The target is a RelE/ParE family toxin from a type II toxin-antitoxin system of Leucothrix pacifica. The binder, a nanobody, sits against two of its helices and an adjoining strand, a site that mixes nonpolar and acidic side chains.

Target sequence: MKTESVVSYTVTLSEDAFEDLREVAHYIESFAPEKAEMFVGDIIDHFENVLGQFPHSGKLYLKQIRKLTYKKHTAFYIVDDEYRSVEILHVIDLAKPLEERGIDLG

Starting nanobody: QVQLVESGGGLVQPRGSLRLSCAASGFISRILSMSWYRQAPGKEREMVSTIGIYTDSTNYSDSVKGRFTISRDNAKNTVYLHMNSLKPEDTAVYYCNAKLRGGSPWGQGTQVTVSS

Modelled complex:
């Protein structure tokens, strides 16, 4: 059996994306504290699994930034094909007003 | 894969203090919580303290409340156990454990010995 299967891209969170996910956890804690950890885990696992295998599957958003949505949360990310890596720059709850999400449209 | 490396164990006198560190590496974004456990000779491994990585919730066993504090340095992907007012019954191997959706890896352990 060959061991030369396709190598997944390494997916990392920026500091901003990490803080975005902490905000998601805190928001969920306000009404369903027992579900916050599981929901954030599901979001992280999904993006890391999909982007690790299919880094270019997200739609182009701006310049080199791509986006991918799961359970009303959008990961904005960049791909580095030389190092086979993906960096998630933000994870934004689409249910919040754009102004409150902190995304600069520029 | 997530790897955990504990450090900071040693020999300390009663009423002394010690700080344990657990450094996480690998796919650290998948870590949902980190915990300290301990196992004394002839006893079962027991939970000491837990901290939620995204929730910041902390929990302590009754035997250590008020004496131990768990904390996290987000920039260094490191969790600390600050142990104060140490007692001989705190003597144990201390293990770091990470909770992921798909597993619960352990560190190798670090020995803490409290003796006069």
């Amino acid at each position: 059996m060959k061991t030369e299967s396709v190598v997944s891209y390494t997916v990392t969170l920026s500091e901003d994306a990490f803080e975005d996910l902490r905000e998601v956890a805190h928001y969920i804690e306000s009404f369903a504290p027992e579900k916050a950890e599981m929901f954030v885990g599901d979001i992280i696992d999904h993006f890391e699994n999909v982007l690790g295998q299919f880094p270019h599957s997200g739609k182009l958003y701006l310049k080199q930034i791509r986006k991918l949505t799961y359970k009303k949360h959008t990961a904005f990310y960049i791909v580095d094909d030389e190092y086979r890596s993906v960096e998630i720059l933000h994870v934004i709850d689409l249910a919040k007003p754009l102004e409150e999400r902190g995304i600069d449209l520029g | 894969q997530v790897q955990l490396v504990e450090s900071g164990g040693g020999l300390v006198q009663p009423r002394g203090s010690l700080r344990l560190s657990c450094a996480a590496s690998g796919f650290i974004s998948r870590i949902l919580s980190m915990s300290w456990y301990r196992q004394a000779p002839g006893k079962e491994r027991e939970m000491v303290s837990t901290i939620g990585i995204y929730t910041d919730s902390t929990n302590y066993s009754d035997s250590v409340k008020g004496r131990f504090t768990i904390s996290r340095d987000n920039a260094k992907n490191t969790v600390y156990l600050h142990m104060n007012s140490l007692k001989p019954e705190d003597t144990a191997v201390y293990y770091c454990n990470a909770k992921l959706r798909g597993g619960s890896p352990w560190g190798q352990g670090t020995q803490v010995t409290v003796s006069s």

Numbering is sequential along each chain, with no antibody scheme. Edited residues always belong to the nanobody, and the residues they contact belong to the target. Every structure and every change in binding here comes from computation, not experiment. Each trial is compared with the working design, the best so far.

What happens with Thr55 to His and Ser57 to His? In CDR2, Thr55 rests against target Glu29, and Ser57 hydrogen-bonds to it. Binding is expected to stay about the same, so neither edit is kept. Both histidines maintain those contacts, and His55 adds a hydrogen bond to target Glu37 without evident benefit.

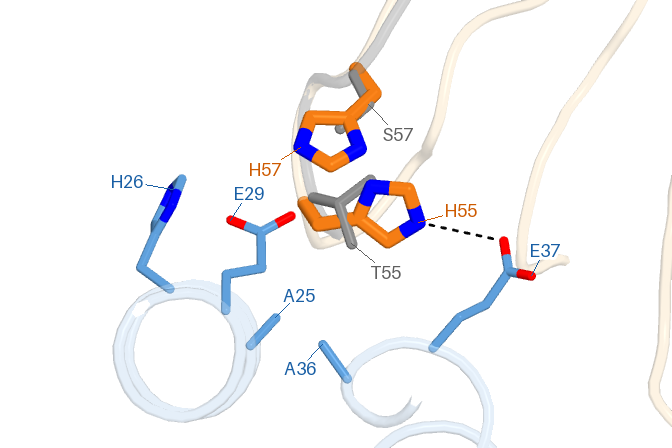
Thr55 to His and Ser57 to His near target Glu29 and Glu37, with old side chains gray, new ones orange and target residues blue. These views use one predicted model apiece and draw its polar contacts as dashes; some don't hold up in repeat predictions, and the text doesn't count them.

How do Ser57 to Thr and Lys99 to Tyr fare? Ser57 hydrogen-bonds to target Glu29, while Lys99 in CDR3 forms a salt bridge with Glu37. The pair is expected to hurt and is dropped. Thr57 only grazes Glu29, and Tyr99 hardly reaches Met38. Giving up two polar links to acidic side chains probably explains the cost.

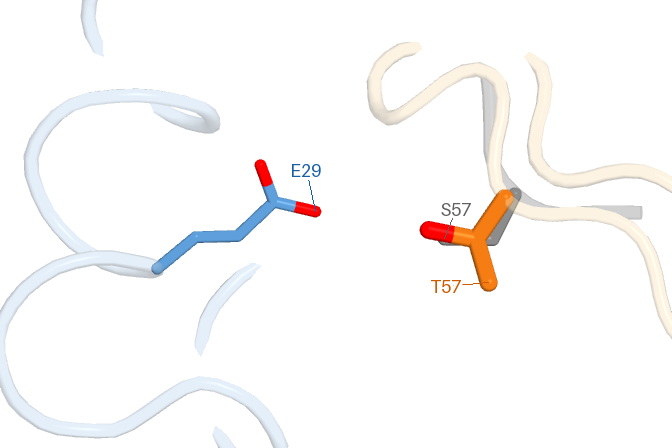
Ser57 to Thr beside target Glu29.

What about Leu32 to Tyr with Thr55 to Ile? Leu32 in CDR1 lies against target Glu37 and Gly41, and Thr55 against Glu29. These edits are expected to hurt badly. No reliable binding arrangement emerges, leaving no contacts to interpret. Tyrosine may be too bulky there, or isoleucine a poor neighbor for glutamate.

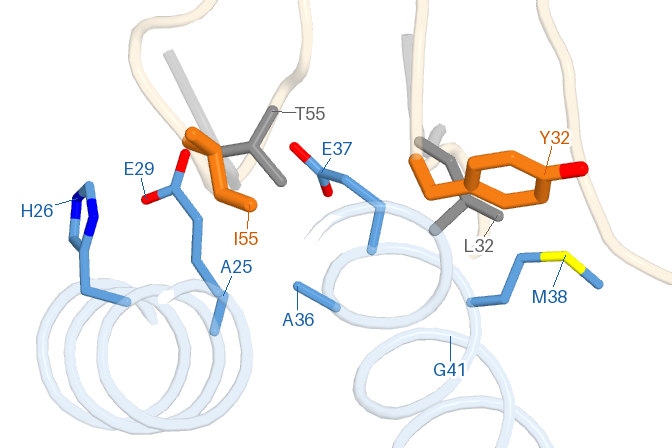
Leu32 to Tyr and Thr55 to Ile, with target Glu29, Glu37 and Gly41.

Does anything change with Ser29 to Val and Ser33 to Ala? In CDR1, Ser29 touches target Leu13 and hydrogen-bonds to Glu48, while Ser33 just brushes Glu37. Little difference is expected, and the working design stands. Val29 meets Leu13, Ile44 and Glu48, perhaps trading the hydrogen bond evenly for nonpolar contact. Ala33 remains marginal.

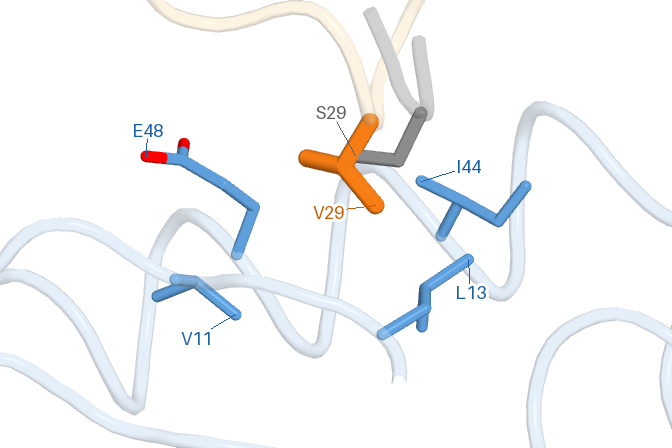
Ser29 to Val among target Val11, Leu13, Ile44 and Glu48.

What follows from Ser57 to Arg and Gly102 to Arg? Ser57 has its hydrogen bond to target Glu29, and Gly102 in CDR3 has no consistent partner. The edits are expected to help, and both enter the working design. Arg57 only skims Glu29 and Pro33, and Arg102 makes no lasting contact, though the binder's Arg101 now reaches target Met38. These contacts explain little. Added positive charge may be attracted to the acidic surface as a whole.

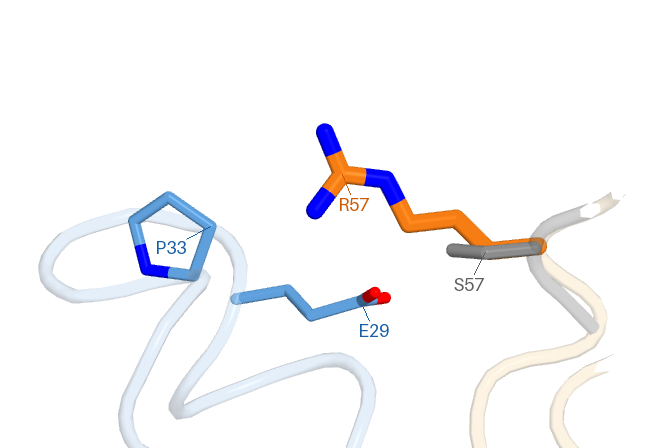
Ser57 to Arg near target Glu29 and Pro33.

How does the design respond to Arg30 to Tyr and Leu32 to Arg? Arg30 in CDR1 forms salt bridges with target Asp45 and Glu48 and a hydrogen bond with Asn49. Leu32 covers Glu37 and Gly41. The pair is expected to hurt severely. Tyr30 turns to the backbone of Val11, and Arg32 takes over the pairing with Asp45. The binder's Ser29, Asp56 and Lys99 each lose a polar link, suggesting a disturbance that one new salt bridge cannot repay.

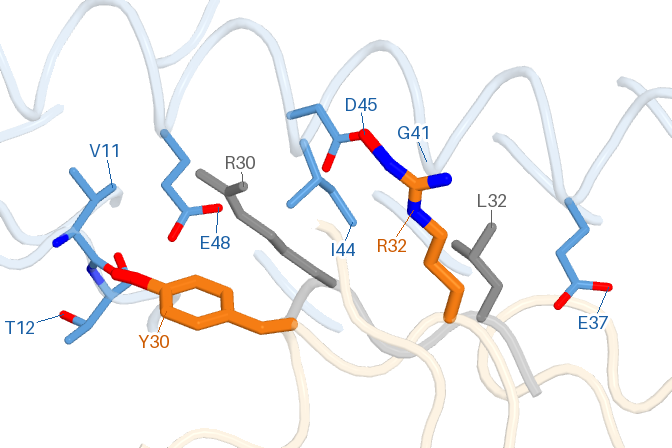
Arg30 to Tyr and Leu32 to Arg, with target Val11, Gly41, Asp45 and Glu48.

What comes of Ser29 to Phe and Arg101 to Phe? Ser29 contacts target Leu13 and Glu48. Arg101 in CDR3 lies along Met38, Gly41 and Asp42, with salt bridges to Asp42 and Asp45. This combination is expected to help and is carried forward. Phe29 spreads across Val11, Thr12, Leu13, Ile44 and Glu48, while Phe101 covers the stretch that arginine occupied. The binder's Phe27 gains contact with target Thr10, Tyr54 a backbone hydrogen bond with His26, and Arg102 contact with Asp45, while Arg30 lets go of Asp45 and Asn49. Broader packing seems to outweigh the lost polar links, though neither ring can be credited alone.

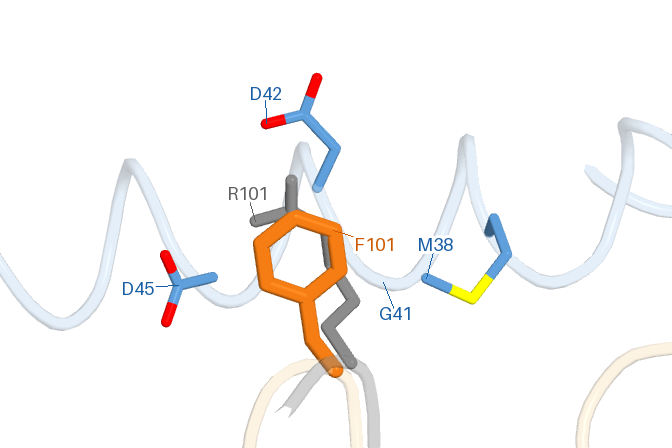
Arg101 to Phe beside target Met38, Gly41, Asp42 and Asp45.

What do Ile53 to Phe and Tyr54 to Phe do? In CDR2, Ile53 leans on target Phe18 and has a backbone hydrogen bond with Arg22. Tyr54 nestles among Phe18, Leu21, Arg22, Val40 and Ile44. They are expected to hurt, so both are set aside. Phe54 keeps the tyrosine's contacts, but Phe53 scarcely meets Phe18 or Arg22, and the binder's Phe29 loses target Val11 and Ile44. That hints at a poor fit at 53, although the missing hydroxyl at 54 could also matter.

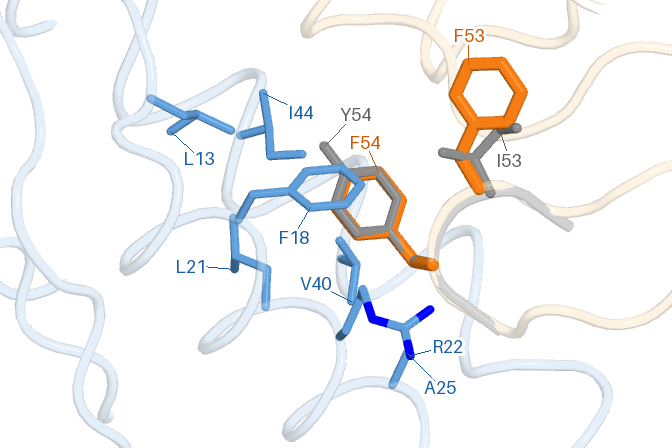
Ile53 to Phe and Tyr54 to Phe, with target Phe18, Leu21, Arg22, Val40 and Ile44.

Where do Phe29 to Leu and Leu32 to Met lead? Phe29 spans the target from Val11, Thr12 and Leu13 to Ile44 and Glu48, and Leu32 sits on Glu37 and Gly41. Together they are expected to hurt a great deal. Leu29 retains only Thr12 and Leu13, while Met32 adds Met38. The binder's Phe27, Tyr54 and Arg102 all lose contacts. Since serine and valine were comparable at 29, that position has some latitude, and methionine may share the blame by unsettling the fit.

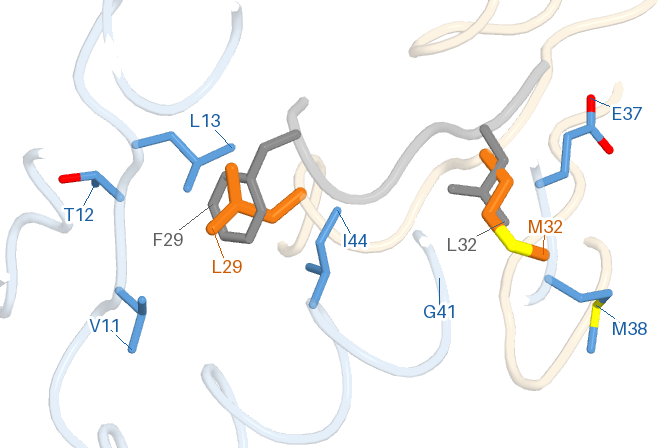
Phe29 to Leu and Leu32 to Met, with target Val11, Leu13, Glu37, Met38 and Gly41.

What is the effect of Ile53 to Asp and Thr55 to Arg? Ile53 contacts target Phe18 and Arg22, and Thr55 touches Glu29. The edits are expected to hurt greatly, and the complex cannot be modelled with confidence. Both new charges have an opposite charge nearby, but aspartate is probably a poor substitute against Phe18, and arginine may not fit at 55.

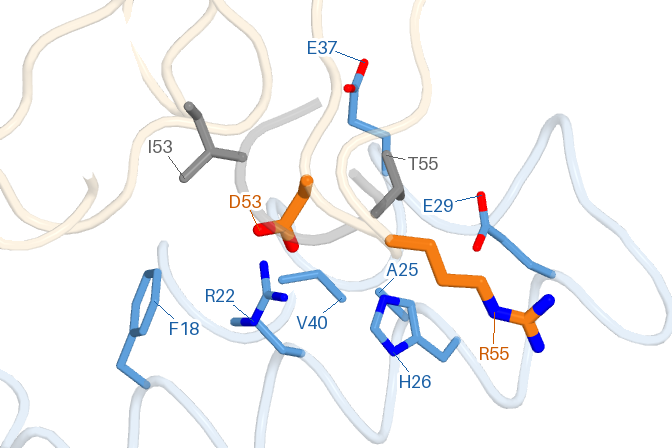
Ile53 to Asp and Thr55 to Arg, laid onto the earlier design's pose near target Phe18, Arg22 and Glu29.

And Tyr54 to Leu with Phe101 to Ile? Tyr54 occupies the patch around target Leu21 and Val40, and Phe101 lies over Met38, Gly41, Asp42 and Asp45. This pair is expected to hurt heavily. With no trustworthy pose, the cause is uncertain, but smaller branched side chains may cover too little of these surfaces.

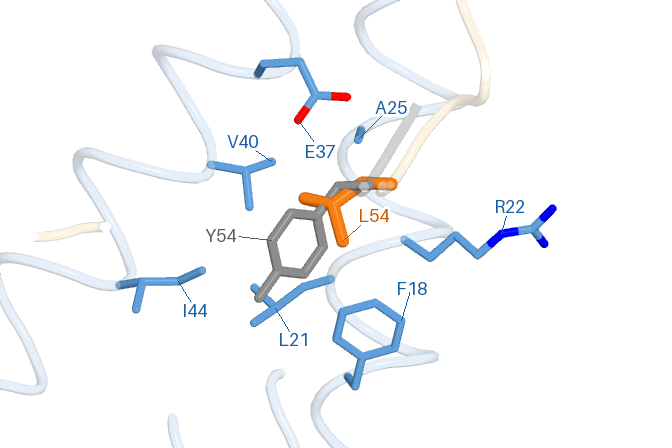
Tyr54 to Leu among target Phe18, Leu21, Arg22, Val40 and Ile44.

How do Leu32 to Ile and Tyr54 to Arg compare? Leu32 touches target Glu37 and Gly41, and Tyr54 the largely nonpolar patch that includes Phe18 and Ile44. They are expected to hurt sharply, and the nanobody's placement becomes uncertain. Arginine would bring a charge into that patch and near target Arg22, while isoleucine's earlier branching may also fit poorly.

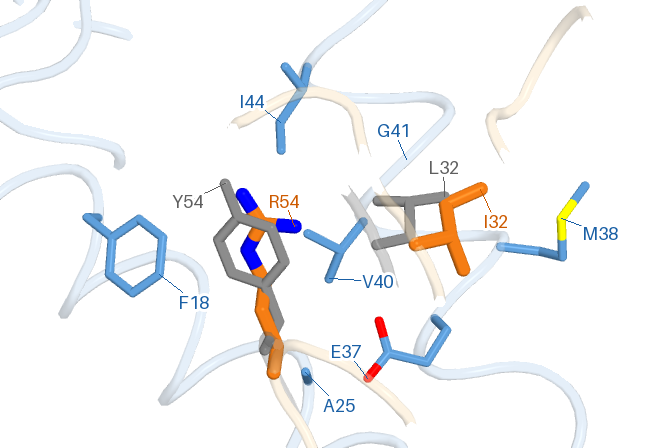
Leu32 to Ile and Tyr54 to Arg, with target Phe18, Glu37, Val40, Gly41 and Ile44.

What results from Phe27 to Tyr and Leu32 to Tyr? Phe27 in CDR1 rests on target Thr10, and Leu32 on Glu37 and Gly41. The two are expected to hurt by a wide margin. Tyr27 moves to Thr12, and Tyr32 adds Met38. The binder's Ile53 and Tyr54 gain backbone hydrogen bonds with target Glu37, but Lys99 loses its salt bridge there. The larger ring at 32 may force the interface to rearrange.

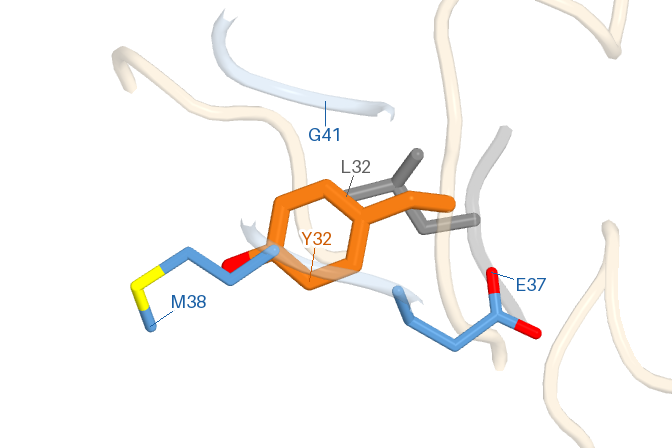
Leu32 to Tyr against target Glu37, Met38 and Gly41.

What if Phe29 to Lys is paired with Arg30 to Lys? Phe29 covers the target strand and Ile44, and Arg30 pairs with Glu48. Binding is expected to be roughly unchanged, so the working design stays. Lys30 preserves the salt bridge. Lys29 lies along Leu13 and Phe18 and pairs with Glu15, while the binder's Phe27 shifts onto target Val11, Thr12 and Leu13, plausibly standing in for the lost ring.

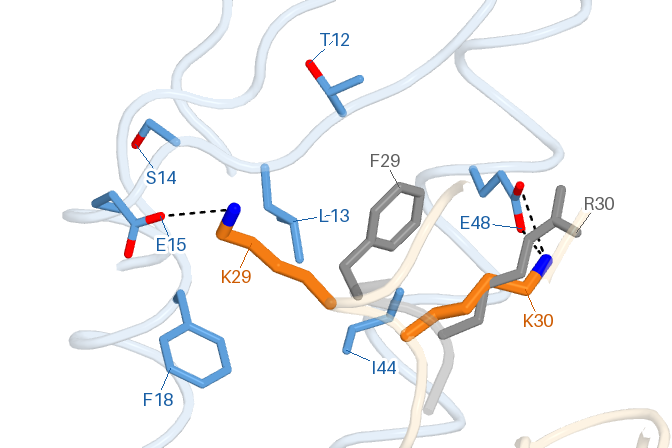
Phe29 to Lys and Arg30 to Lys, with target Leu13, Glu15, Phe18 and Glu48.

How do Lys99 to Pro and Phe101 to Arg play out? Lys99 pairs with target Glu37, and Phe101 stretches from Met38 to Asp45. These are expected to hurt very much. Pro99 has no stable contact, and Arg101 holds only Asp45. Arginine reached further in earlier designs, so proline may be distorting CDR3 as well as removing a salt bridge.

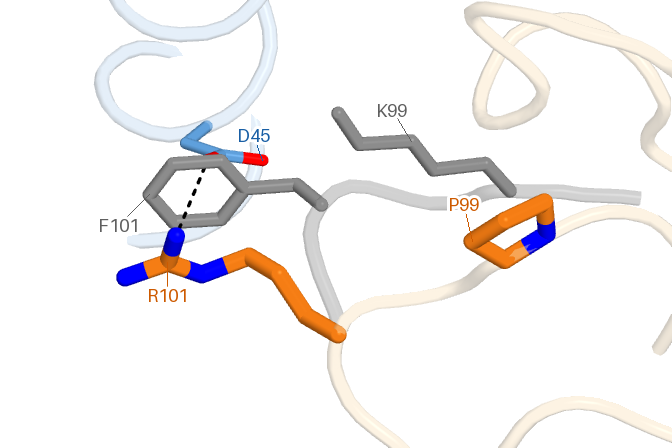
Lys99 to Pro and Phe101 to Arg near target Asp45, with the old binder laid onto the new pose.

What do Phe27 to Leu and Thr55 to Lys bring? Phe27 touches target Thr10, and Thr55 touches Glu29. The edits are expected to hurt badly, and no dependable pose is found. Either could be responsible. Lysine, like arginine, may be awkward at 55, where the shorter histidine was tolerated.

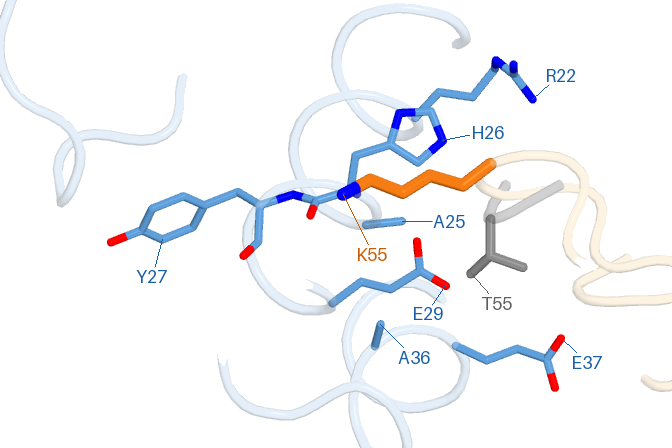
Thr55 to Lys, laid onto the earlier design's pose near target His26, Glu29 and Glu37.

What happens with Arg30 to Thr and Asp56 to Trp? Arg30 forms a salt bridge with target Glu48, and Asp56 in CDR2 forms one with Arg22. The pair is expected to hurt and is not kept. Thr30 only brushes Ile44, and Trp56 lies against Arg22. Both salt bridges disappear, along with the backbone hydrogen bonds of the binder's Ile53 and Tyr54, which likely accounts for the decline.

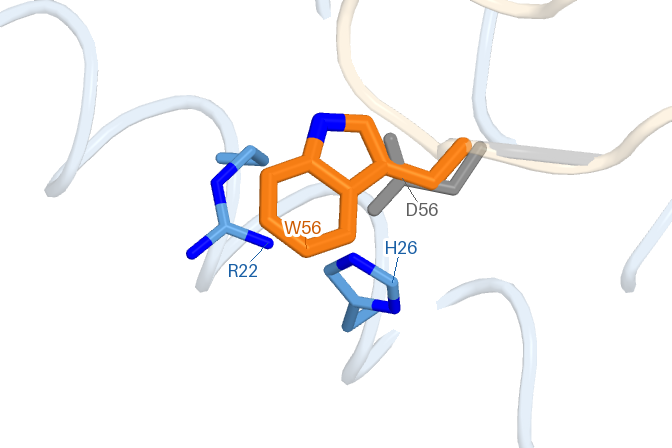
Asp56 to Trp beside target Arg22 and His26.

The best design overall carries Ser29 to Phe, Ser57 to Arg, Arg101 to Phe and Gly102 to Arg. It is predicted to bind far better than the start. In its confidently modelled interface, Arg57 forms a salt bridge with target Glu29, and Arg102 with Asp45.

Final nanobody: QVQLVESGGGLVQPRGSLRLSCAASGFIFRILSMSWYRQAPGKEREMVSTIGIYTDRTNYSDSVKGRFTISRDNAKNTVYLHMNSLKPEDTAVYYCNAKLFRGSPWGQGTQVTVSS

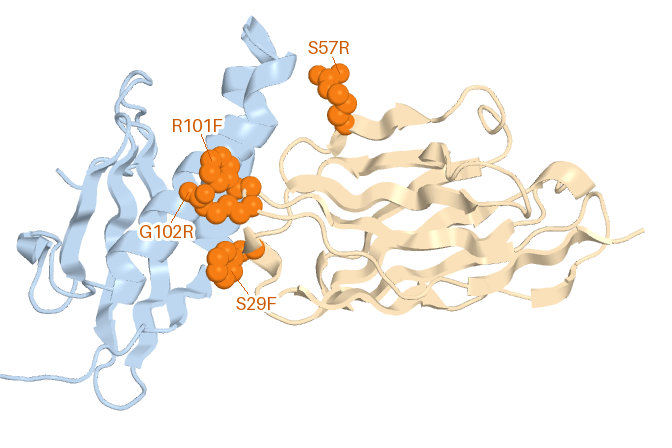
The final complex, with the target pale blue, the binder pale orange and side chains that differ from the start as orange spheres.

The predictions favor nonpolar packing bordered by complementary charges, though paired edits make each position's preference an inference. On the binder, Tyr54 fills the patch around target Phe18, Leu21, Val40 and Ile44, with Ile53 alongside. Leu32 and Phe101 lie over the helix at target Gly41. Phe29 covers the strand with Phe27 nearby, although a design with lysines at 29 and 30 does about as well.

The favored charges are positive at binder positions 30, 57, 99 and 102, facing target Glu48, Glu29, Glu37 and Asp45, and negative at 56, facing Arg22. The predictions argue against replacing Leu32, since every such variant fared far worse, and against nonaromatic residues at 54, charge or extra bulk at 53, long basic side chains at 55, and giving up Lys99.